# Swapping residues in a minibinder for a phosphodiester glycosidase domain

The target is a phosphodiester glycosidase domain-containing protein from the Terrabacteria group.

Target sequence: MSRFAPATPLLLSLLLTSCSPAQGVRVERITGGGMLYTVATVDPARDQLTLHWLNPATGKPYSSFAQLGSRLGKQGKKLLFATNSGIYMPGPKPLGLHVEGGKTLVGLNNAGKGGGNFALLPNGVFWLRGKKAGVTETQAYRKLGLAPDYATQSGPLLVANGKLHPDFNKSGTSFKVRSGVGVCGGGKVRFAISAGPVNFYSFATFFRDTLGCPDALYLDGSISAYATPDTDTQFTEFAGIWAVTAR

Starting binder sequence: MYTEEEIARKREQFIEEFESALEKSSEAKIEVARKMQSFLEELLKNGQYTPLQAAEMWPALVQEIKERFGLNR

The predicted pose of the binder on its target:
């Protein structure tokens, strides 16, 4: 009777280097208000979050997560998460502000024109500059004079300074699968897409109350979608595409 | 309110409508997607699907369409 105890070598008290590995996104399912959401959490200080519209090799829109992922893969970047960006028109072309790498490709839309949800003021801008991110109402954004590295304009705002959009109410009758972006605790960026149709009130309260995001913006994709290495829900073309990559 | 067979038939109907839409326009594809989302809302409202089942249904449908019609994104 001389069997060893299994010496678990312990393992691993890993060092909490706590850096997530070089992967830059945590994707999880979170319930709020009786609905399930796919939520991607990104740290703009550490993670590679970029915005794309036109393929520089062809001058044409990527249009799809798969085409963007293929191009990024040739550059040695693994696509970890992608989602549609702000409001757009056929082409597909961004309808409002679109900034890539500090270059403004489409200017700020001050008029609130462009139809649909974008005209439901206030609308706003999701932007990255250096290691920071923000969601800022369009007129306030214009007054900032900010030169972002990446930015997309969309609408309506869902949450601004902890307050829901003034036109949202619990009995709202427009139900859709929705996606949006919030800037939340610790400066983290959170993208969320609902598993089924929600109205704006439910979606905005999910960002504010469940995700803890005092500022959030609707990302109107017509048919909102996301992709991870294992899943791609895209059904229609997009103009701008937010992407999280790793090497 | 829907039997499993009726749900399967609706799913096949949406795939056939998408095939027809491929040769028309982006707007036609959006309309098919909106019909599918309305059906999903109906299944959630009547209690036949949970939110988790809804979260699995949409990606599975998209994947089946891509495989059936040979679509690369």
């Amino acid at each position: 009777m001389s069997r060893f105890a299994p010496a678990t070598p312990l393992l691993l008290s890993l060092l909490l280097t706590s850096c997530s590995p070089a992967q830059g996104v945590r994707v999880e399912r979170i319930t709020g208000g009786g609905m399930l959401y796919t939520v991607a959490t990104v740290d703009p200080a550490r993670d590679q979050l970029t915005l794309h519209w036109l393929n520089p090799a062809t001058g044409k829109p990527y249009s799809s997560f798969a085409q963007l992922g293929s191009r990024l893969g040739k550059q040695g970047k693994k696509l970890l998460f992608a989602t549609n960006s702000g409001i757009y028109m056929p082409g597909p072309k961004p309808l409002g502000l679109h900034v890539e790498g500090g270059k403004t490709l489409v200017g700020l839309n001050n008029a609130g024109k462009g139809g649909g949800n974008f005209a439901l003021l206030p609308n706003g801008v999701f932007w990255l500059r250096g290691k920071k991110a923000g969601v800022t109402e369009t007129q306030a954004y214009r007054k900032l004079g900010l030169a972002p590295d990446y930015a997309t304009q969309s609408g309506p705002l869902l949450v601004a300074n902890g307050k829901l959009h003034p036109d949202f109410n619990k009995s709202g009758t427009s139900f859709k699968v929705r996606s949006g972006v919030g800037v939340c605790g610790g400066g983290k960026v959170r993208f969320a897409i609902s598993a089924g149709p929600v109205n704006f009130y439910s979606f905005a309260t999910f960002f504010r109350d469940t995700l803890g995001c005092p500022d959030a913006l609707y990302l109107d994709g017509s048919i909102s979608a996301y992709a991870t290495p294992d899943t791609d829900t895209q059904f229609t073309e997009f103009a701008g595409i937010w992407a999280v990559t790793a090497r | 309110m829907y039997t499993e067979e009726e749900i399967a038939r609706k799913r096949e109907q949406f795939i056939e409508e998408f095939e027809s839409a491929l040769e028309k326009s982006s707007e036609a594809k959006i309309e098919v997607a909106r019909k599918m989302q309305s059906f999903l809302e109906e299944l959630l409202k009547n209690g036949q699907y949970t939110p988790l089942q809804a979260a699995e249904m949409w990606p599975a449908l998209v994947q089946e369409i891509k495989e059936r019609f040979g679509l690369n994104r």

All structures and binding outcomes here are computed predictions, not measurements.

## 1. Alanine 55 to valine

The first step swaps alanine 55, in the binder's third helix, to valine. The alanine only grazes target Leu36 and Ala195. The variant scores below the parent (the best design so far), and like any swap that fails to beat the parent, this one is dropped. Valine makes fuller contact with target Ala195, but its branched side chain may sit poorly in a helix at this spot.

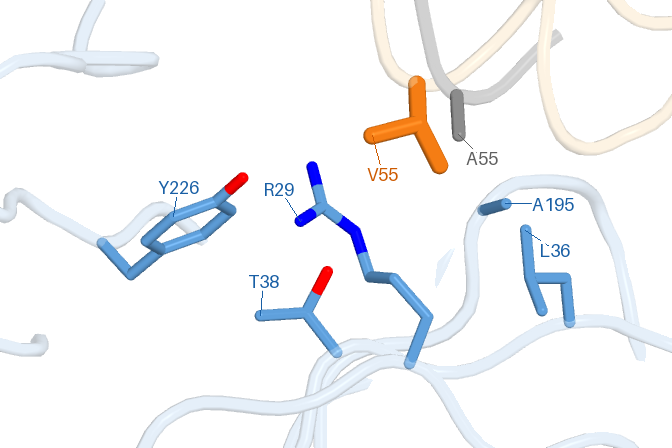
Alanine 55 to valine, with the old side chain in gray, the new in orange, and target residues including Leu36 and Ala195 in blue. Throughout, dashed lines are the polar contacts of just the one model drawn; the text goes by what most predictions agree on, which may be fewer bonds.

## 2. Valine 62 to leucine

Further along that helix, binder Val62 rests against target Thr233. With leucine there, the design scores below the parent. Leucine only brushes target Asp232 and Gln234, and binder Lys66 loses its salt bridge to Asp232. The longer side chain probably fits this target loop less snugly.

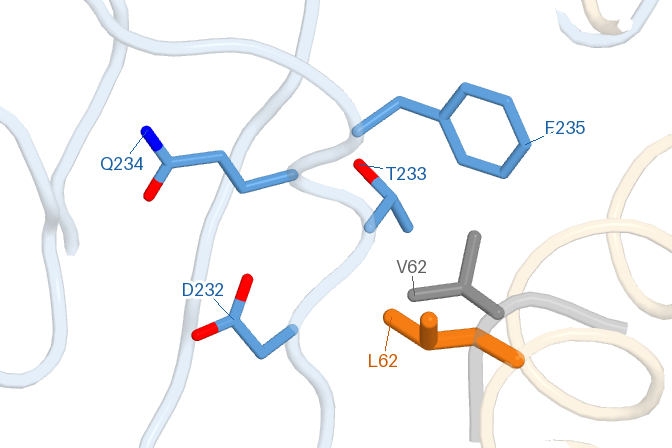
Valine 62 to leucine, beside target Asp232, Thr233, Gln234 and Phe235.

## 3. Alanine 55 to isoleucine

Binder Ala55, in light contact with target Leu36 and Ala195, now becomes isoleucine. This scores below the parent. Isoleucine presses against both residues and target Arg29, while binder Ile30 loses target Ile223. As with valine, added contact brings no benefit, suggesting that a small, unbranched residue suits this position.

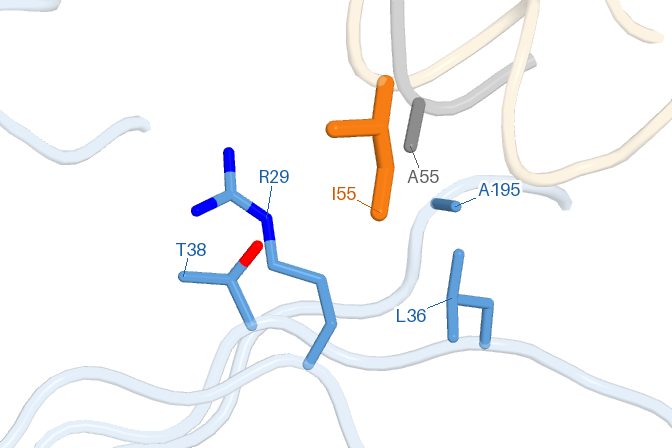
Alanine 55 to isoleucine, with target Arg29, Leu36, Thr38 and Ala195.

## 4. Isoleucine 30 to serine

In the binder's second helix, Ile30 lies against target Ile223 and Thr236. Serine scores about level with the parent and is not kept. It just reaches Thr236, but the binder shifts, and its Gln37 and Glu41 form hydrogen bonds to the backbone of target Val177 and Phe175, respectively. These may offset the lost hydrophobic contact.

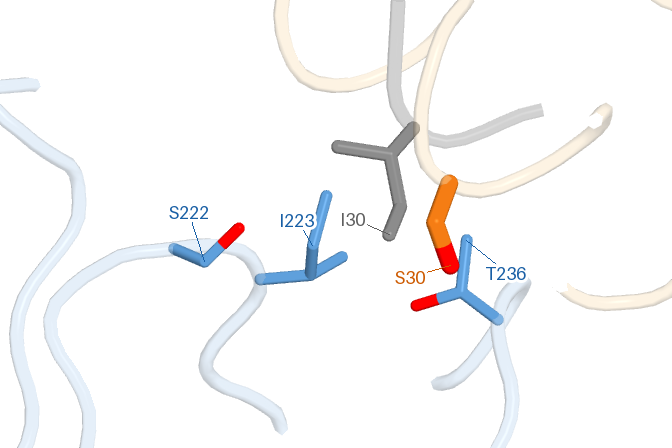
Isoleucine 30 to serine, near target Ser222, Ile223 and Thr236.

## 5. Glutamine 37 to tyrosine and proline 51 to tryptophan

Binder Gln37, in the second helix, contacts target Val177, and binder Pro51, in the third, contacts target Met35. Making both aromatic gives a design that scores far below the parent. No reliable placement of the binder emerges, so there are no new contacts to read. The rings may be too bulky, but neither swap can be blamed alone.

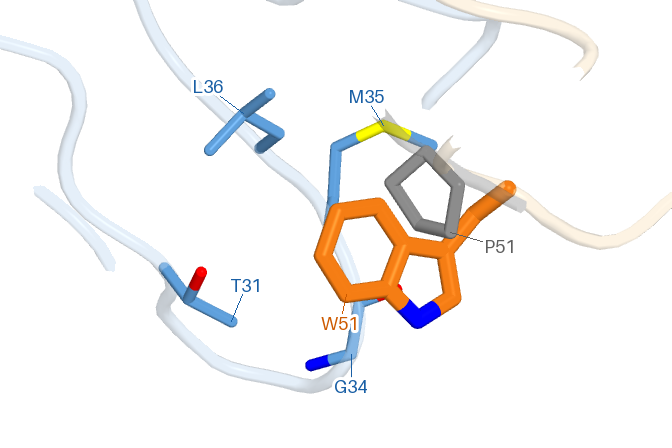
Proline 51 to tryptophan, with target Thr31, Gly34, Met35 and Leu36.

## 6. Glutamate 41 to isoleucine

Glu41, in the binder's second helix, leans on target Phe175 and Pro197. Isoleucine in its place scores below the parent. It keeps both partners, and binder Met36 gains target Phe235, so the contacts do not explain the drop.

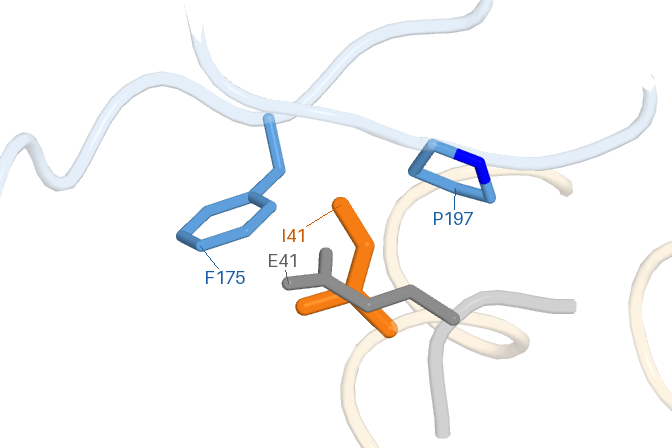
Glutamate 41 to isoleucine, beside target Phe175 and Pro197.

## 7. Glutamine 37 to glycine and valine 62 to histidine

This step changes binder Gln37 and Val62, which meet target Val177 and Thr233, respectively. The pair scores far below the parent, and the binder cannot be placed with confidence. Glycine may loosen the helix, or histidine may crowd the target loop; their effects cannot be separated.

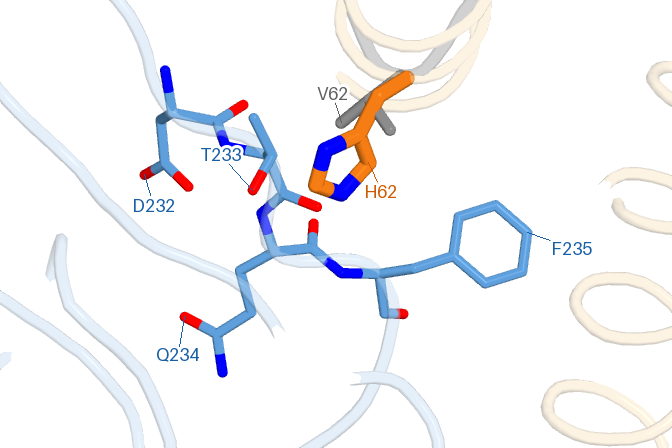
Valine 62 to histidine, overlaid on the parent's pose, with target Asp232 through Phe235.

## 8. Alanine 33 to phenylalanine

Ala33, in the binder's second helix, nestles against target Ile223 and Phe235. The phenylalanine variant scores below the parent. The ring touches the same residues, but the binder moves and its Ile30 loses target Ile223. Although the backbone hydrogen bonds of step 4 appear again, this hydrophobic spot seems better sized for a methyl group.

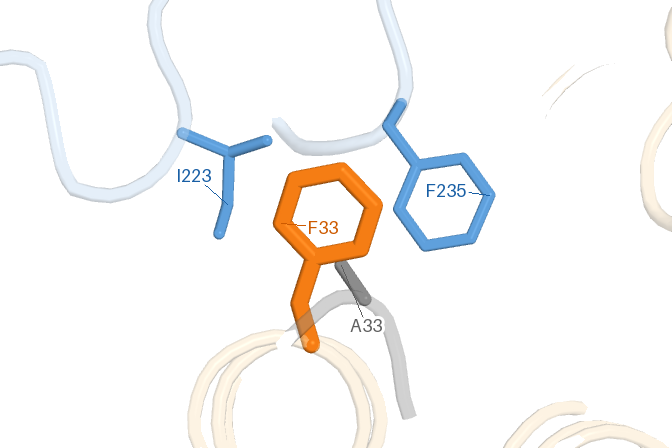
Alanine 33 to phenylalanine, with target Ile223 and Phe235.

## 9. Proline 51 to leucine

Binder Pro51, which sits against target Met35, becomes leucine. The design scores above the parent and replaces it. Leucine keeps Met35 and adds target Leu36, so a longer, flexible hydrophobic side chain probably covers this nonpolar patch better.

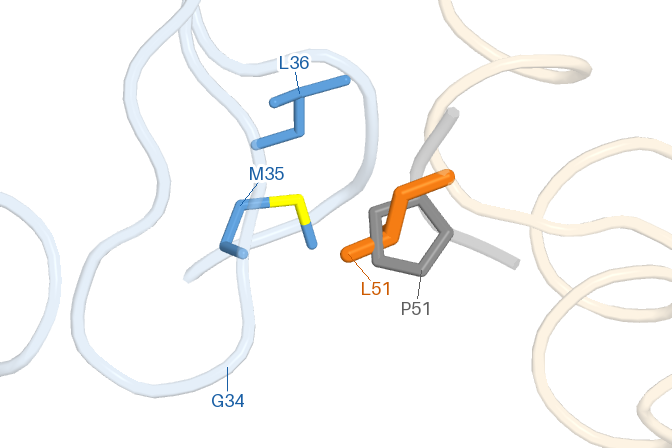
Proline 51 to leucine, beside target Gly34, Met35 and Leu36.

## 10. Isoleucine 30 to tryptophan and valine 62 to asparagine

In the new parent, binder Ile30 contacts target Ile223 and Thr236, and binder Val62 contacts target Thr233 and Phe235. Together the swaps score far below the parent.

Tryptophan reaches target Tyr88, Pro90 and Thr236 and bonds to the backbone of Glu237. Asparagine keeps valine's partners and adds a hydrogen bond to the Thr233 backbone. However, the binder shifts, losing contacts that include the salt bridge from its Glu56 to target Arg29. The rearrangement may cost more than it gains, though neither swap is isolated.

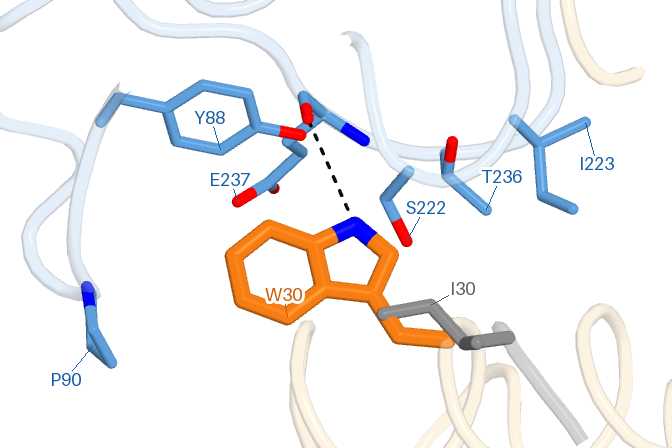
Isoleucine 30 to tryptophan, with target residues including Tyr88, Pro90, Thr236 and Glu237.

## 11. Glutamate 56 to alanine and isoleucine 65 to alanine

In the binder's third helix, Glu56 forms a salt bridge with target Arg29, and Ile65 rests on target Phe235. The double swap scores far below the parent. Neither alanine holds a lasting contact with the target, so the lost charge pair, the reduced cover on Phe235, or both could be responsible.

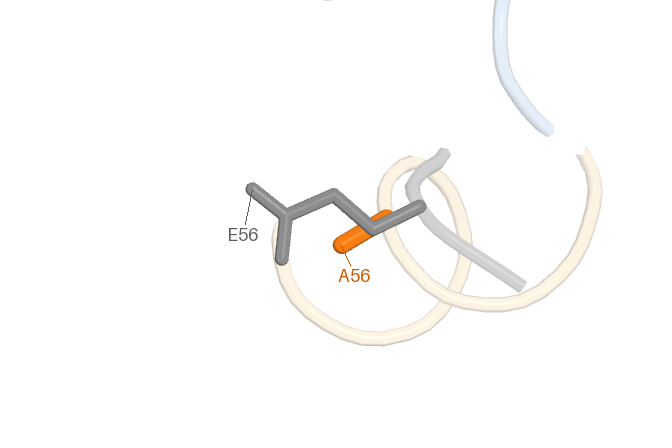
Glutamate 56 to alanine, with the old binder overlaid on the new pose and no target residue near enough to draw.

## 12. Phenylalanine 14 to leucine and arginine 73 to lysine

Phe14, in the binder's first helix, has no consistent target contact, while Arg73, at its tail, grazes target Ala66. This design scores above the parent, and both swaps are carried forward.

Neither new residue adds a contact, yet the binder repositions. Its Glu27 meets target Pro90, its Arg34 hydrogen-bonds to target Ser222, and its Gln37 reaches target Lys176, while losses include the salt bridge to target Arg29. Altered packing within the binder could cause the shift, but neither swap can be credited alone.

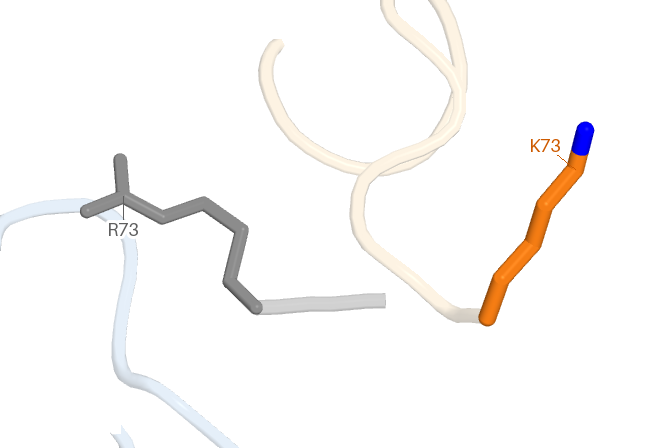
Arginine 73 to lysine, with the old binder overlaid on the new pose and no target residue in drawing range.

## 13. Leucine 52 to methionine

Leu52, in the binder's third helix, now only skims target Gly34. Methionine scores below the parent. It reaches target Leu36, but the binder moves and gives up the new contacts with target Pro90, Ser222 and Lys176 from step 12. The local gain probably does not repay those losses.

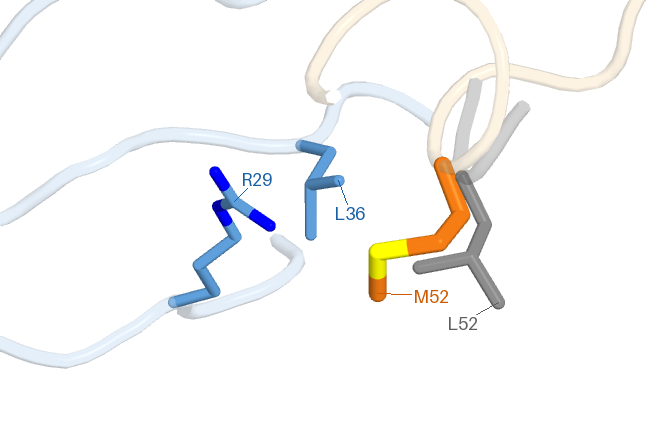
Leucine 52 to methionine, with the old binder overlaid on the new pose, near target Arg29 and Leu36.

## 14. Leucine 44 to asparagine

Leu44, in the binder's second helix, covers target Phe175 and Pro197. The asparagine variant scores below the parent. The shorter, polar side chain finds no stable partner, and the shifted binder loses its links to target Glu237 and Pro90. The two target rings likely need a hydrophobic neighbor.

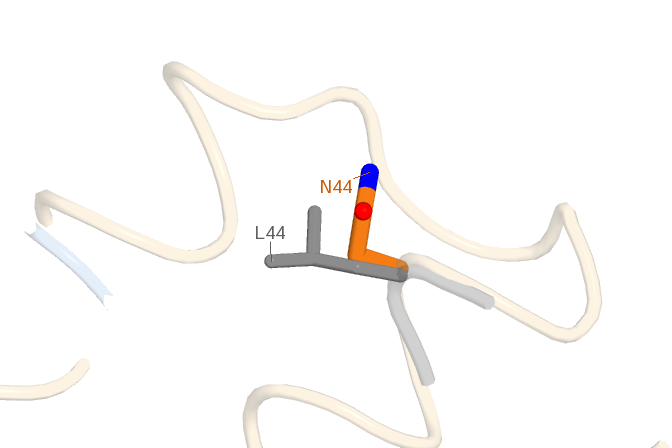
Leucine 44 to asparagine, with the old binder overlaid on the new pose and no target residue close enough to show.

## 15. Leucine 44 to tyrosine

The same binder leucine, against target Phe175 and Pro197, becomes tyrosine. The result scores below the parent. Tyrosine merely brushes target Gly34, and the links to target Glu237 and Pro90 again vanish as the binder moves. Taken with asparagine, this suggests that both leucine's size and its nonpolar character matter.

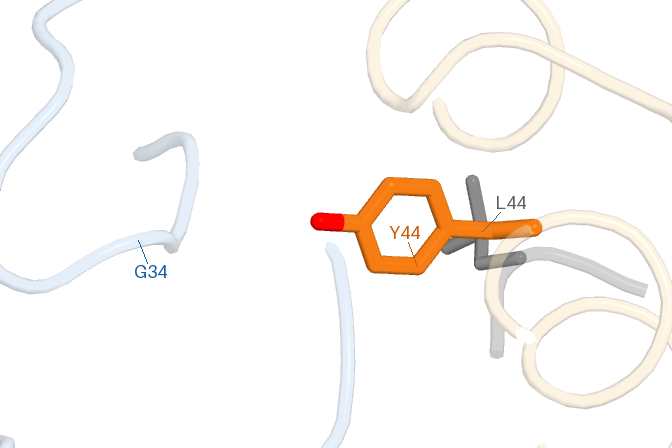
Leucine 44 to tyrosine, with the old binder overlaid on the new pose, near target Gly34.

## 16. Proline 59 to glutamine

Pro59 lies within the binder's third helix, against target Ala195. With glutamine, the design scores far above the parent and takes its place. Glutamine hardly contacts Ala195, but binder Lys45 gains target Phe175 and binder Leu51 gains target Gly34. Proline cannot donate a backbone hydrogen bond and tends to kink a helix, so replacing it may let the binder seat better.

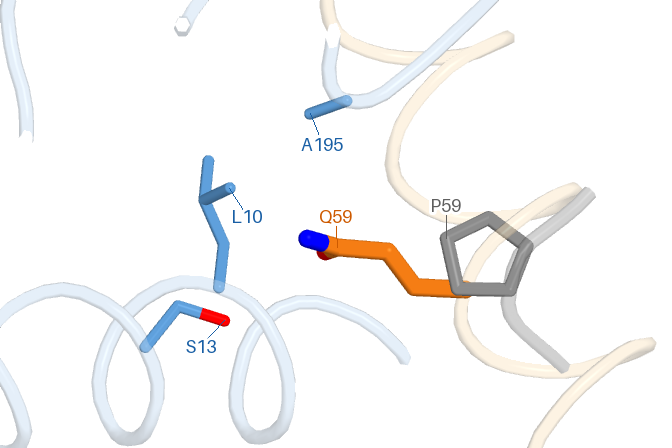
Proline 59 to glutamine, with target Leu10, Ser13 and Ala195.

## 17. Leucine 52 to lysine

Binder Leu52, still at the edge of target Gly34, becomes lysine. It scores about even with the parent, so leucine stays. Lysine makes the same faint contact. This position seems to contribute little directly, and methionine's cost may have come from moving the binder.

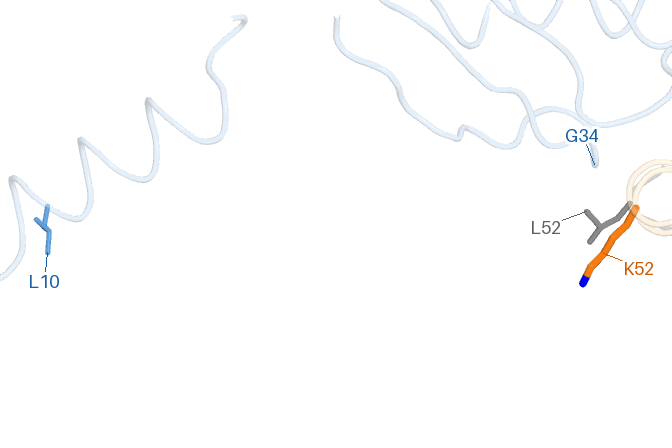
Leucine 52 to lysine, near target Leu10 and Gly34.

## What the target wants from a binder

The best design comes from step 16 and scores far above the start, with a confidently predicted interface. It carries phenylalanine 14 to leucine, proline 51 to leucine, proline 59 to glutamine and arginine 73 to lysine.

Final binder sequence: MYTEEEIARKREQLIEEFESALEKSSEAKIEVARKMQSFLEELLKNGQYTLLQAAEMWQALVQEIKERFGLNK

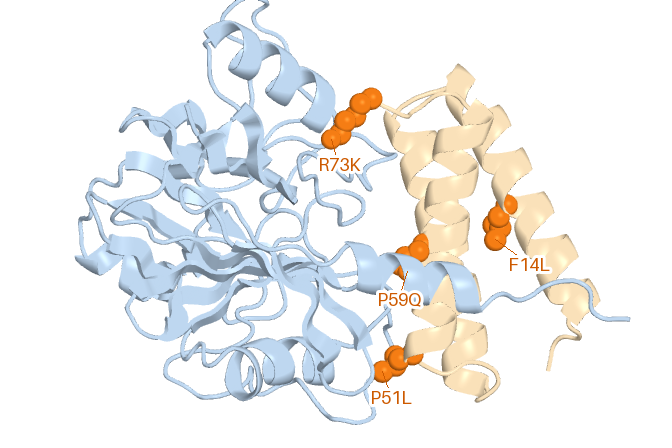
The final complex, with the target in pale blue, the binder in pale orange, and side chains that differ from the start as orange spheres.

The predictions favor a binder whose second and third helices lay hydrophobic side chains across a site made mostly of loops. Binder Phe18, Ala33, Trp58, Val62 and Ile65 gather around target Phe235. Binder Leu40, Leu44 and Leu51 cover the patch formed by target Pro197, Phe175 and Met35. Among the residues tried, the predictions prefer leucine at binder positions 44 and 51, small alanine at 33 and 55, and compact valine at 62.

Polar contacts complete the modelled interface. Binder Gln37 and Glu41 hydrogen-bond to the backbone of target Val177 and Phe175, and binder Lys29, Glu41 and Lys66 form salt bridges with target Glu237, Lys176 and Asp232, respectively.

The predictions disfavor extra bulk at binder positions 33, 55 and 62, isoleucine at 41, and asparagine or tyrosine at 44. They strongly favor glutamine over the mid-helix proline at 59, even though glutamine touches the target less. A side chain's effect on how the whole binder sits can apparently matter more than its own contacts.